Biochemist: Which surface does this minibinder cover on its target, a YbgC/FadM family acyl-CoA thioesterase?

The target sequence is MTRHSFPVRIYYEDTDFSGNVYHAAYLKFFERGRTEFLRDEGIHHSELAAEGIAFAVRSMEIAFDGAAHIDDLLDVTTEIAAVSGARLTLAQTILRDGVVLTRASVIVVAIRTSGGAARMPAAIRALADKKGTD

The starting binder is DPRYNMTITIRAETFEPVLSMNEKDTRKFVRKLWKKFKKEQGMTLPFEQFYMFAMYYVRKFSQ

Structure prediction before any mutation:
Amino acid sequence: MTRHSFPVRIYYEDTDFSGNVYHAAYLKFFERGRTEFLRDEGIHHSELAAEGIAFAVRSMEIAFDGAAHIDDLLDVTTEIAAVSGARLTLAQTILRDGVVLTRASVIVVAIRTSGGAARMPAAIRALADKKGTD
Amino acid sequence: DPRYNMTITIRAETFEPVLSMNEKDTRKFVRKLWKKFKKEQGMTLPFEQFYMFAMYYVRKFSQ
Repeated sequence: MTRHSFPVRIYYEDTDFSGNVYHAAYLKFFERGRTEFLRDEGIHHSELAAEGIAFAVRSMEIAFDGAAHIDDLLDVTTEIAAVSGARLTLAQTILRDGVVLTRASVIVVAIRTSGGAARMPAAIRALADKKGTD
Repeated sequence: DPRYNMTITIRAETFEPVLSMNEKDTRKFVRKLWKKFKKEQGMTLPFEQFYMFAMYYVRKFSQ
């Protein structure tokens, strides 16, 4: 599988007065997609945190192309675009019925929970090599 | 809908000052950023939606 997929159902709590999903909610869906991608590869945030390692989002470029609404079933996709040093670049999309609603390029950095940069965990670097991404 | 067909680029550095601010100063700072994003990036969100977006980014992504 070249791309990870995670389903998200839209509930009223995700929508604004206009009936559209809040733009901030898409950030939550992307975060869940990243978390479940790593989980499926055996990498758990809680275990990394016990080792003093967490992730921060250094930057995001997000294109909002269309609205989602109550009861929509969204597909959140995640794939590794590059790994270098402390950085992991991820390409993510959110689709409804095969139609892209939102797409993102996300740069994640490994950090020590005490502060400062950490080296990207070997397990994650191995994923990039295995998928042939740089 | 003018809130779509747009791209937003954000960096952690842009929101870093918020980490040392109280709520009043945070809203004032984010309102300045909101105006800047509208002008420089063509961002079309109302202030309150941009504020929610920014606060989620800071709370979730800077830890």

Structural biologist: It covers a strand running through target Val57 to Phe64, a helix carrying His23, Leu27 and Glu31, and nearby loops. The binder's first strand pairs with the target strand, and its third helix lies alongside. All structures and binding outcomes here are computed predictions, not measurements.

Biochemist: Binder Gln63, at the chain's end, only grazes target Ala54 and Phe55. Is Gln63Glu positive, negative or null for affinity?

Structural biologist: Null, by prediction, so Gln63 stays. The glutamate sits near the like charge of target Glu31, apparently at little cost.

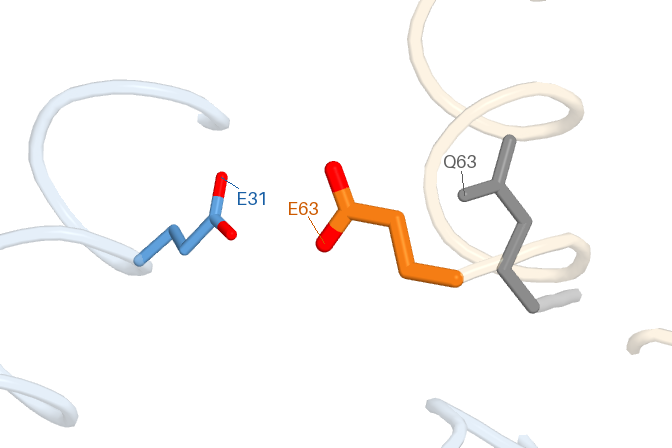
Gln63Glu near target Glu31, with the old side chain gray, the new one orange and the target's residues blue. Dashes in these pictures mark polar contacts in a single prediction; the description keeps to bonds found in a majority of the models.

Biochemist: Binder Asp1 hydrogen-bonds to target Asn20, while Ile10, in the strand, pairs with and packs against target Met60. Suppose Asp1Gln/Ile10Leu goes in?

Structural biologist: Predicted binding improves greatly, making this the best design so far. Gln1 has no steady partner, and Leu10 keeps only the backbone bond. Binder Lys60 gains a backbone bond to target Val57, while some other contacts lapse. The binder may settle differently, but neither mutation can be credited alone.

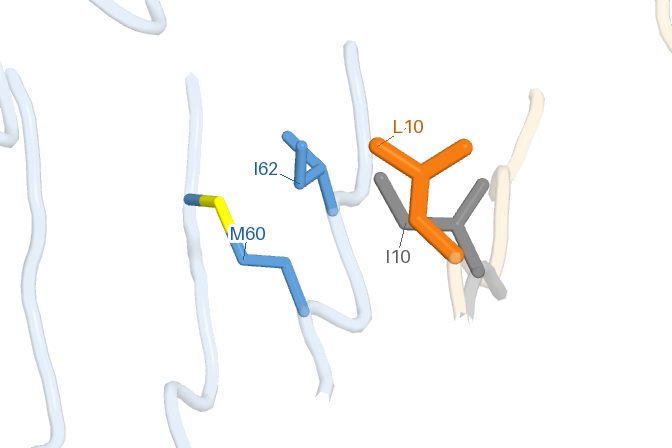
Ile10Leu beside target Met60 and Ile62.

Biochemist: In that design, binder Tyr4 rests on target His23 and Phe64 through Ala67, and Thr7 on target Glu61. With Tyr4Glu/Thr7Lys, is the complex more or less stable?

Structural biologist: Less stable, in the model. Glu4 hydrogen-bonds to target His23 and still touches Phe64 but leaves the loop beyond, and Lys7 makes little contact. Losing the ring's broad packing is a plausible cause.

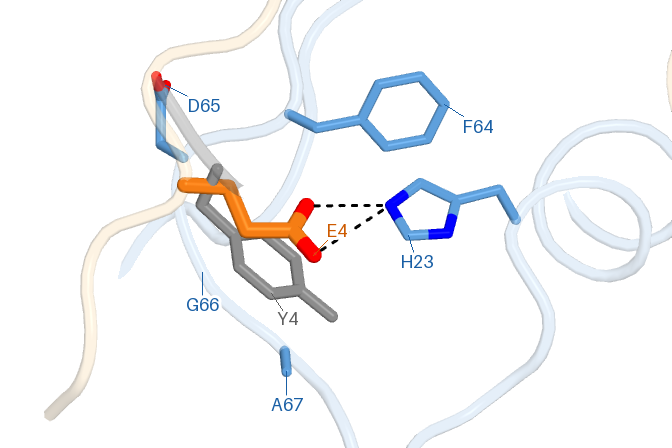
Tyr4Glu against target His23 and Phe64 through Ala67.

Biochemist: Binder Ile8 pairs with the backbone of target Ile62 and leans on Phe64. Would Ile8Met disrupt binding?

Structural biologist: Yes, severely, the prediction says. Methionine keeps both contacts, and binder Gln49 slipping off target Tyr22 hardly explains so large a drop. Perhaps the strand needs isoleucine's beta-branching, which favors an extended backbone.

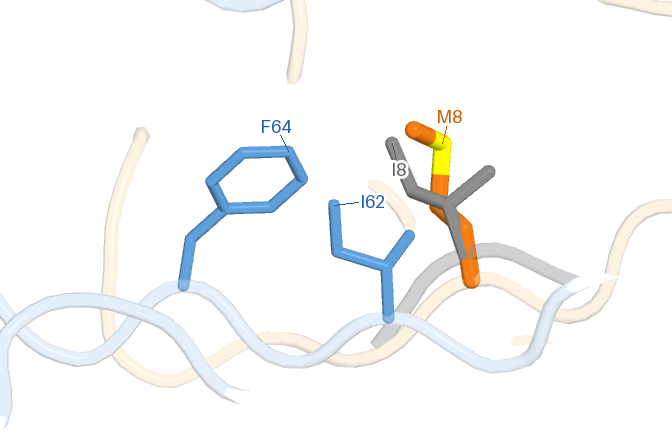
Ile8Met beside target Ile62 and Phe64.

Biochemist: Binder Lys60, in the third helix, forms a salt bridge with target Glu31 and contacts Val57. How do you rate Lys60Glu?

Structural biologist: Positive for predicted affinity, and it is carried forward. Glu60 keeps the packing and backbone bond with target Val57 and now bridges to Arg34. That pairing seems to outweigh having Glu31 nearby.

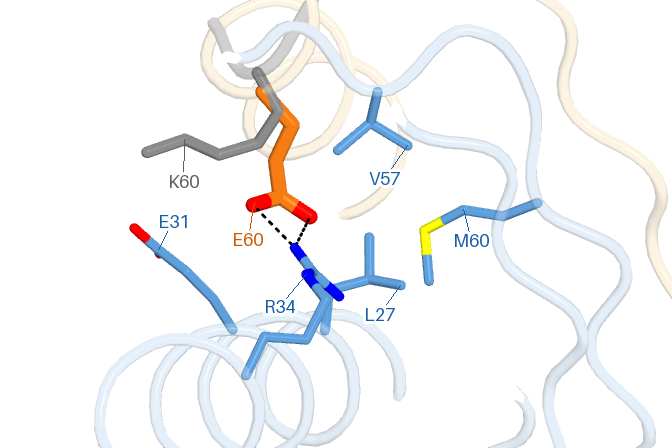
Lys60Glu among target Glu31, Arg34 and Val57.

Biochemist: Suppose Tyr4Phe removes the hydroxyl from the binder ring lying on target His23 and Phe64 through Ala67. What happens?

Structural biologist: Little change is expected, and tyrosine stays. Phenylalanine covers the same residues, suggesting that the ring matters more than its hydroxyl.

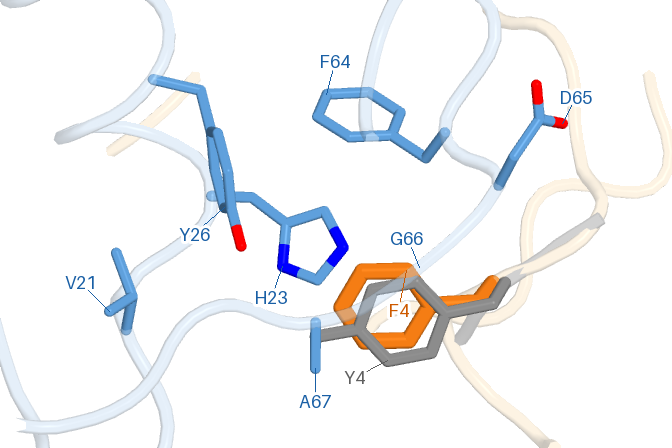
Tyr4Phe against target His23 and Phe64 through Ala67.

Biochemist: If Ile8Lys replaces the binder isoleucine next to target Ile62 and Phe64, how stable is the complex?

Structural biologist: Far less stable, by prediction. No reliable bound arrangement emerges, so the new contacts are unknown. A flexible, charged side chain probably suits this nonpolar patch poorly.

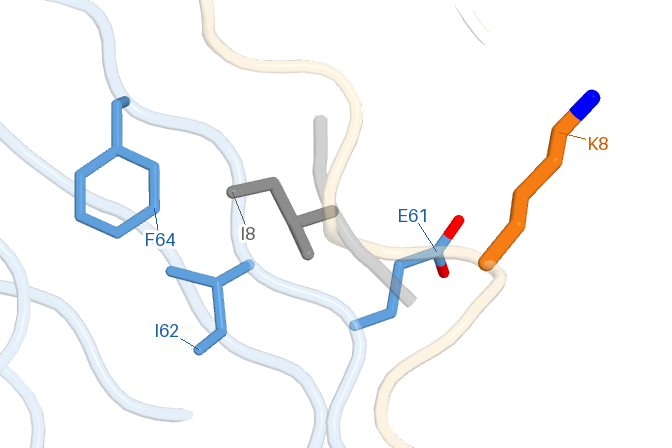
Ile8Lys laid onto the earlier design's pose, near target Glu61, Ile62 and Phe64.

Biochemist: Binder Ala12 touches target Arg58 and bonds to its backbone, while Ile8 rests on target Phe64. Would Ile8Met/Ala12Gly disrupt binding?

Structural biologist: Yes, predicted binding falls sharply, and the binder cannot be placed with confidence. Ile8Met is already damaging alone, so glycine's share is unclear.

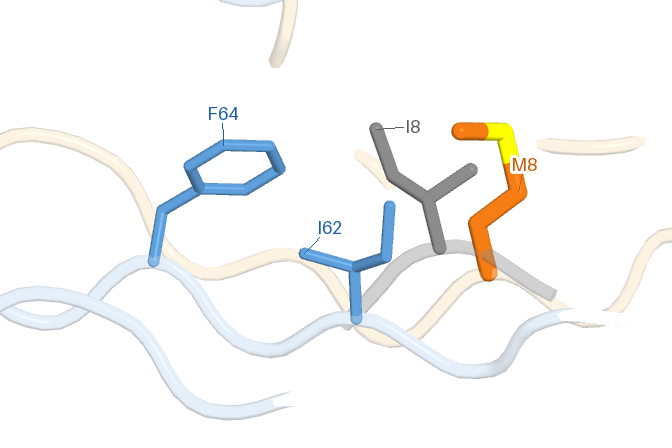
Ile8Met with target Ile62 and Phe64.

Biochemist: Binder Asn5 makes a backbone bond with target Phe64, and Phe61 skims target Ala56 and Val57. Is Asn5Leu/Phe61Trp positive, negative or null?

Structural biologist: Negative, in the model. Leu5 retains the bond and Trp61 settles against target Val57, so the contacts don't explain the decline.

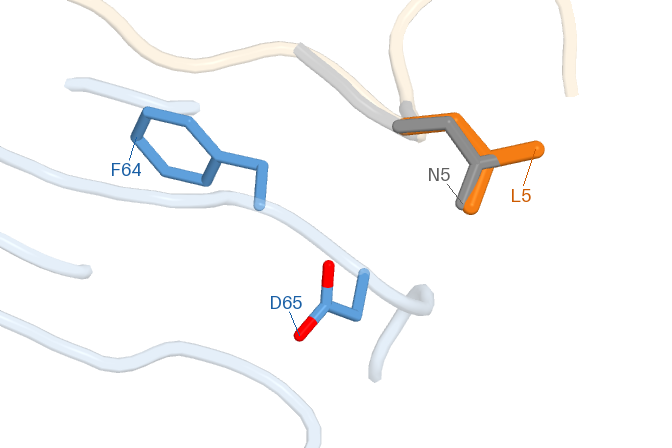
Asn5Leu beside target Phe64 and Asp65.

Biochemist: Binder Gln1 has no lasting contact, while Phe53, in the third helix, nestles among target His23, Ala24, Leu27, Ile62 and Phe64. Suppose Gln1Met/Phe53Tyr is introduced?

Structural biologist: Binding is expected to weaken. Met1 stays free and Tyr53 loses target Ile62, although the binder strand gains some packing. A hydroxyl may be unwelcome in this largely nonpolar pocket, but the pair doesn't isolate that.

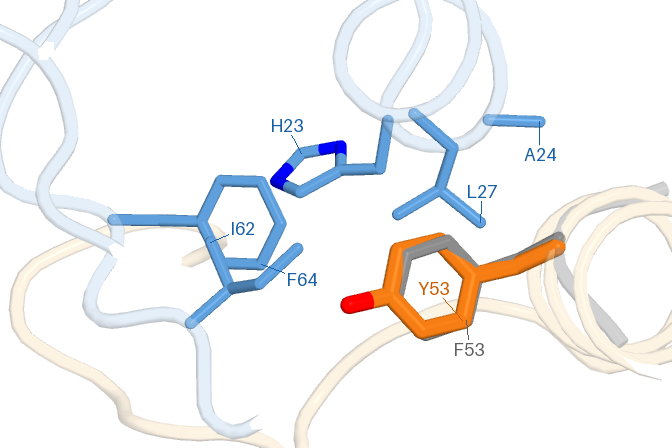
Phe53Tyr among target His23, Ala24, Leu27, Ile62 and Phe64.

Biochemist: Binder Glu60 bridges to target Arg34 and contacts Val57. Does Glu60Asp make the complex more or less stable?

Structural biologist: Less stable, as computed. Aspartate keeps the same partners, while binder Phe61 gains target Val57 and binder Gln49 loses target Tyr22. The contacts give no clear reason, though the shorter side chain may reach less comfortably.

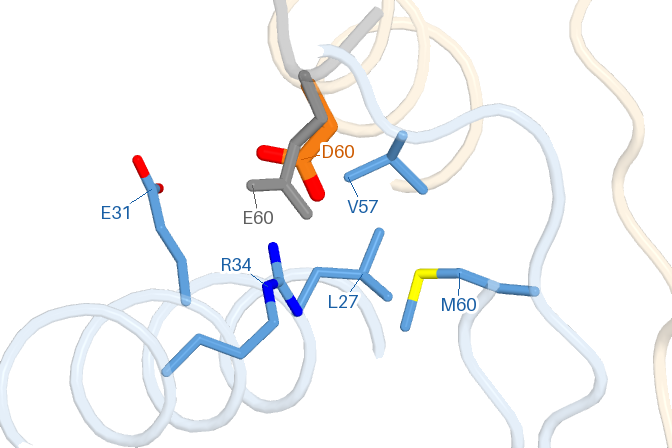
Glu60Asp among target Glu31, Arg34 and Val57.

Biochemist: Binder Arg3 forms a salt bridge with target Asp16 and contacts His23. Binder Gln49 hydrogen-bonds to both and touches target Tyr22. Would Arg3Tyr/Gln49Ala disrupt binding?

Structural biologist: No, predicted binding looks undisturbed, though the pair isn't kept. Tyr3 holds only the backbone bond to target His23, and Ala49 has no steady contact. These polar side-chain links seem dispensable, perhaps because water competes for them.

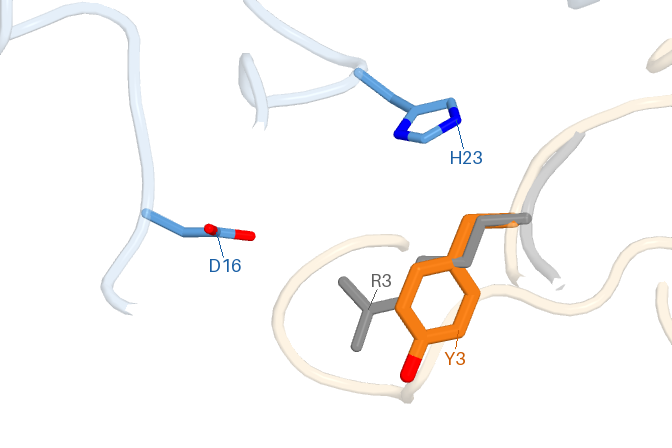
Arg3Tyr near target Asp16 and His23.

Biochemist: Binder Tyr56 lies on target Leu27 and Lys28 and hydrogen-bonds to Glu31. Binder Tyr57 lies on target Val57 and Met60 and bonds to that strand's backbone. How do you rate Tyr56Asn/Tyr57Leu?

Structural biologist: Negative for modelled affinity. Asn56 scarcely reaches the target helix, Leu57 shifts to target Leu27, and both tyrosines' hydrogen bonds vanish. Smaller side chains probably fail to span the target's helix and strand.

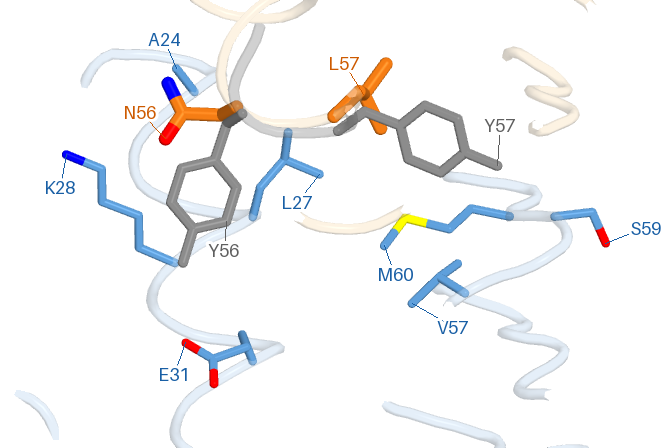
Tyr56Asn/Tyr57Leu with target Leu27, Lys28, Glu31, Val57 and Met60.

Biochemist: Binder Ile8 touches target Phe64, and binder Met52 touches target Tyr22. What would Ile8Val/Met52Arg do?

Structural biologist: Little, by prediction, so neither is kept. Val8 preserves the backbone pairing without reaching Phe64, and Arg52 makes only glancing contact. Valine is beta-branched, unlike methionine and lysine, which supports the idea that strand preference matters here.

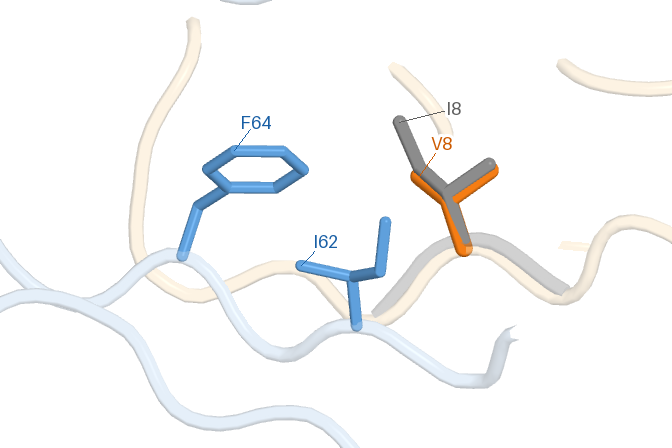
Ile8Val beside target Ile62 and Phe64.

Biochemist: Binder Phe53 fills the pocket around target Leu27 and Phe64. Is the complex more or less stable with Phe53Arg?

Structural biologist: Much less stable in the prediction, with no trustworthy placement of the binder. Burying a charge among nonpolar residues is the likely cost.

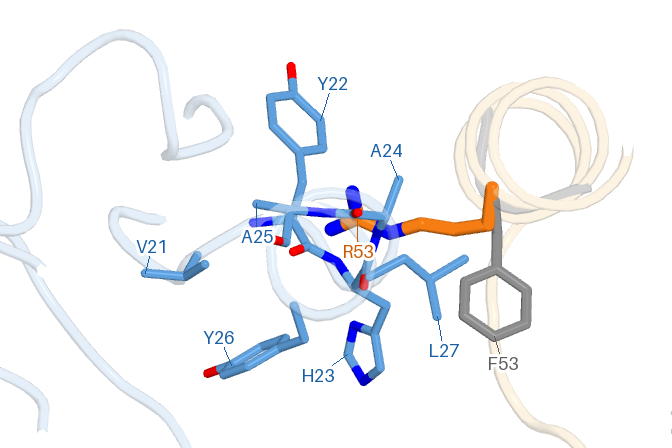
Phe53Arg laid onto the earlier design's pose, near target Val21 through Leu27.

Biochemist: Binder Glu60 pairs with target Arg34 close to Glu31, and binder Phe61 brushes target Ala56 and Val57. Would Glu60Leu/Phe61Ala disrupt binding?

Structural biologist: No, it enhances predicted binding and becomes the best design so far. Leu60 packs against target Glu31 and Val57 and keeps the backbone bond, while Ala61 remains peripheral. Packing without charge repulsion may be worth more than the salt bridge, though either mutation could contribute.

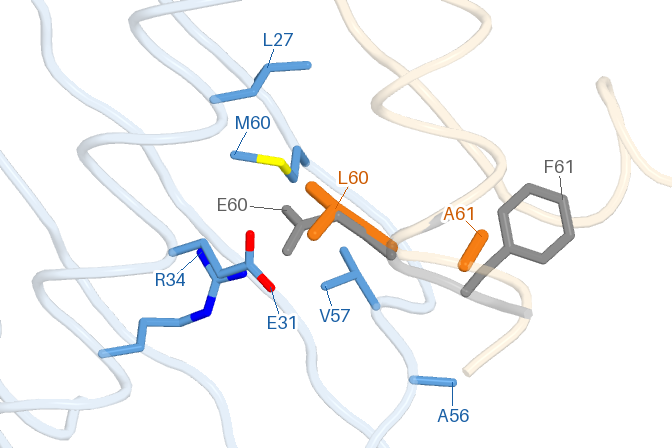
Glu60Leu/Phe61Ala with target Glu31, Arg34, Ala56 and Val57.

Biochemist: Binder Tyr57 hydrogen-bonds to the backbone of target Val57 and Arg58. Is Tyr57Phe positive, negative or null?

Structural biologist: Null, as modelled, so tyrosine remains. Phenylalanine gives up those bonds but lies against target Val57, Ser59 and Met60, so the ring appears sufficient.

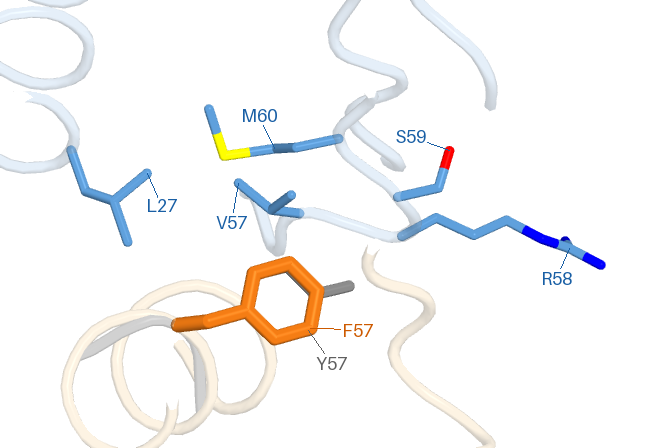
Tyr57Phe beside target Val57 through Met60.

Biochemist: Suppose Phe53Trp/Tyr56Val replaces both binder rings on target Leu27, the first also touching Phe64 and the second bonding to Glu31?

Structural biologist: Binding is predicted to weaken. Trp53 keeps the pocket contacts, Val56 loses the hydrogen bond, and binder Ile8 comes off target Phe64. Crowding by tryptophan, thinner coverage by valine, or both could be responsible.

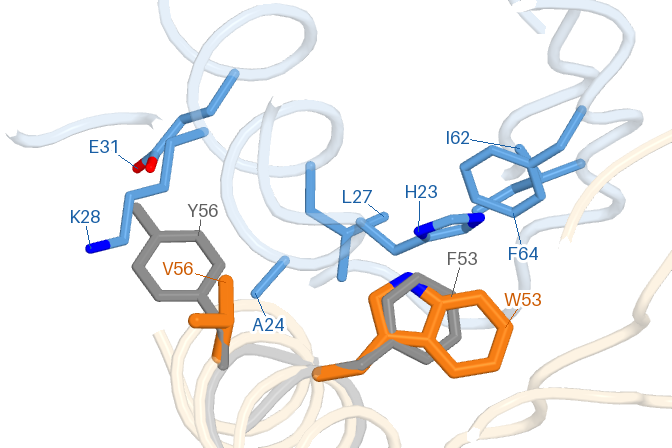
Phe53Trp/Tyr56Val with target His23, Leu27, Lys28, Glu31 and Phe64.

Biochemist: Binder Arg3 bridges to target Asp16, and binder Phe53 touches both the target's helix and strand. How stable is the complex with Arg3Tyr/Phe53Val?

Structural biologist: About equally stable, by prediction, and the pair isn't kept. Tyr3 loses the salt bridge, and Val53 touches only target His23, Ala24 and Leu27. In this pairing, at least, the pocket seems to accept a smaller nonpolar residue.

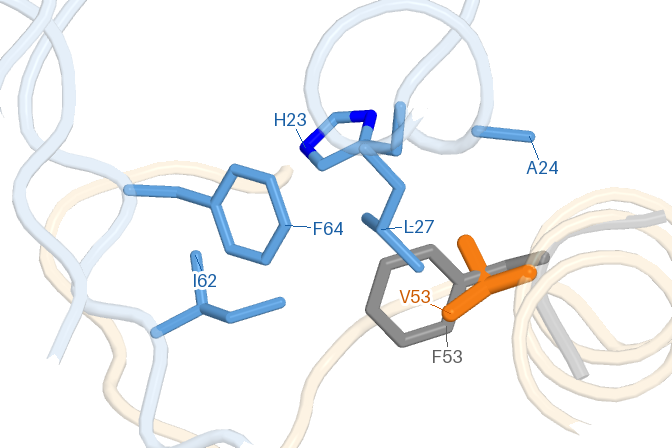
Phe53Val among target His23, Ala24, Leu27, Ile62 and Phe64.

Biochemist: Which design is best overall?

Structural biologist: The one carrying Asp1Gln/Ile10Leu/Lys60Leu/Phe61Ala. It has a confidently modelled interface and is predicted to bind far better than the start.

Its sequence is QPRYNMTITLRAETFEPVLSMNEKDTRKFVRKLWKKFKKEQGMTLPFEQFYMFAMYYVRLASQ

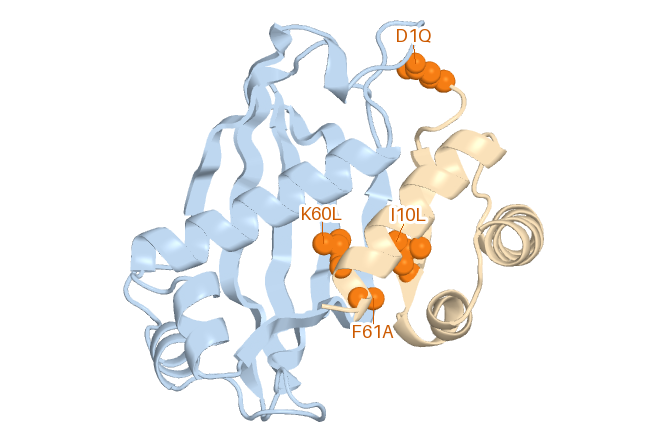
The whole final complex, with the target pale blue, the binder pale orange and side chains that differ from the start as orange spheres.

Biochemist: So what does this target want from a binder?

Structural biologist: The predictions favor backbone pairing along target Arg58 to Phe64, with a beta-branched isoleucine or valine at binder position 8. They favor an aromatic ring at binder position 4, a nonpolar residue no larger than phenylalanine at 53, and rings at 56 and 57, although the hydroxyls at 4 and 57 look optional. At binder position 60, glutamate beats lysine and aspartate, and leucine does better still when paired with Ala61. Binder Leu10 is likewise favored together with Gln1.

They argue against methionine or lysine at 8 and arginine at 53. Less certainly, because the mutations come in pairs, they also disfavor glutamate at 4, tyrosine or tryptophan at 53, and shrinking 56 and 57. Overall, strand pairing and well-fitted nonpolar packing appear to count for more than salt bridges.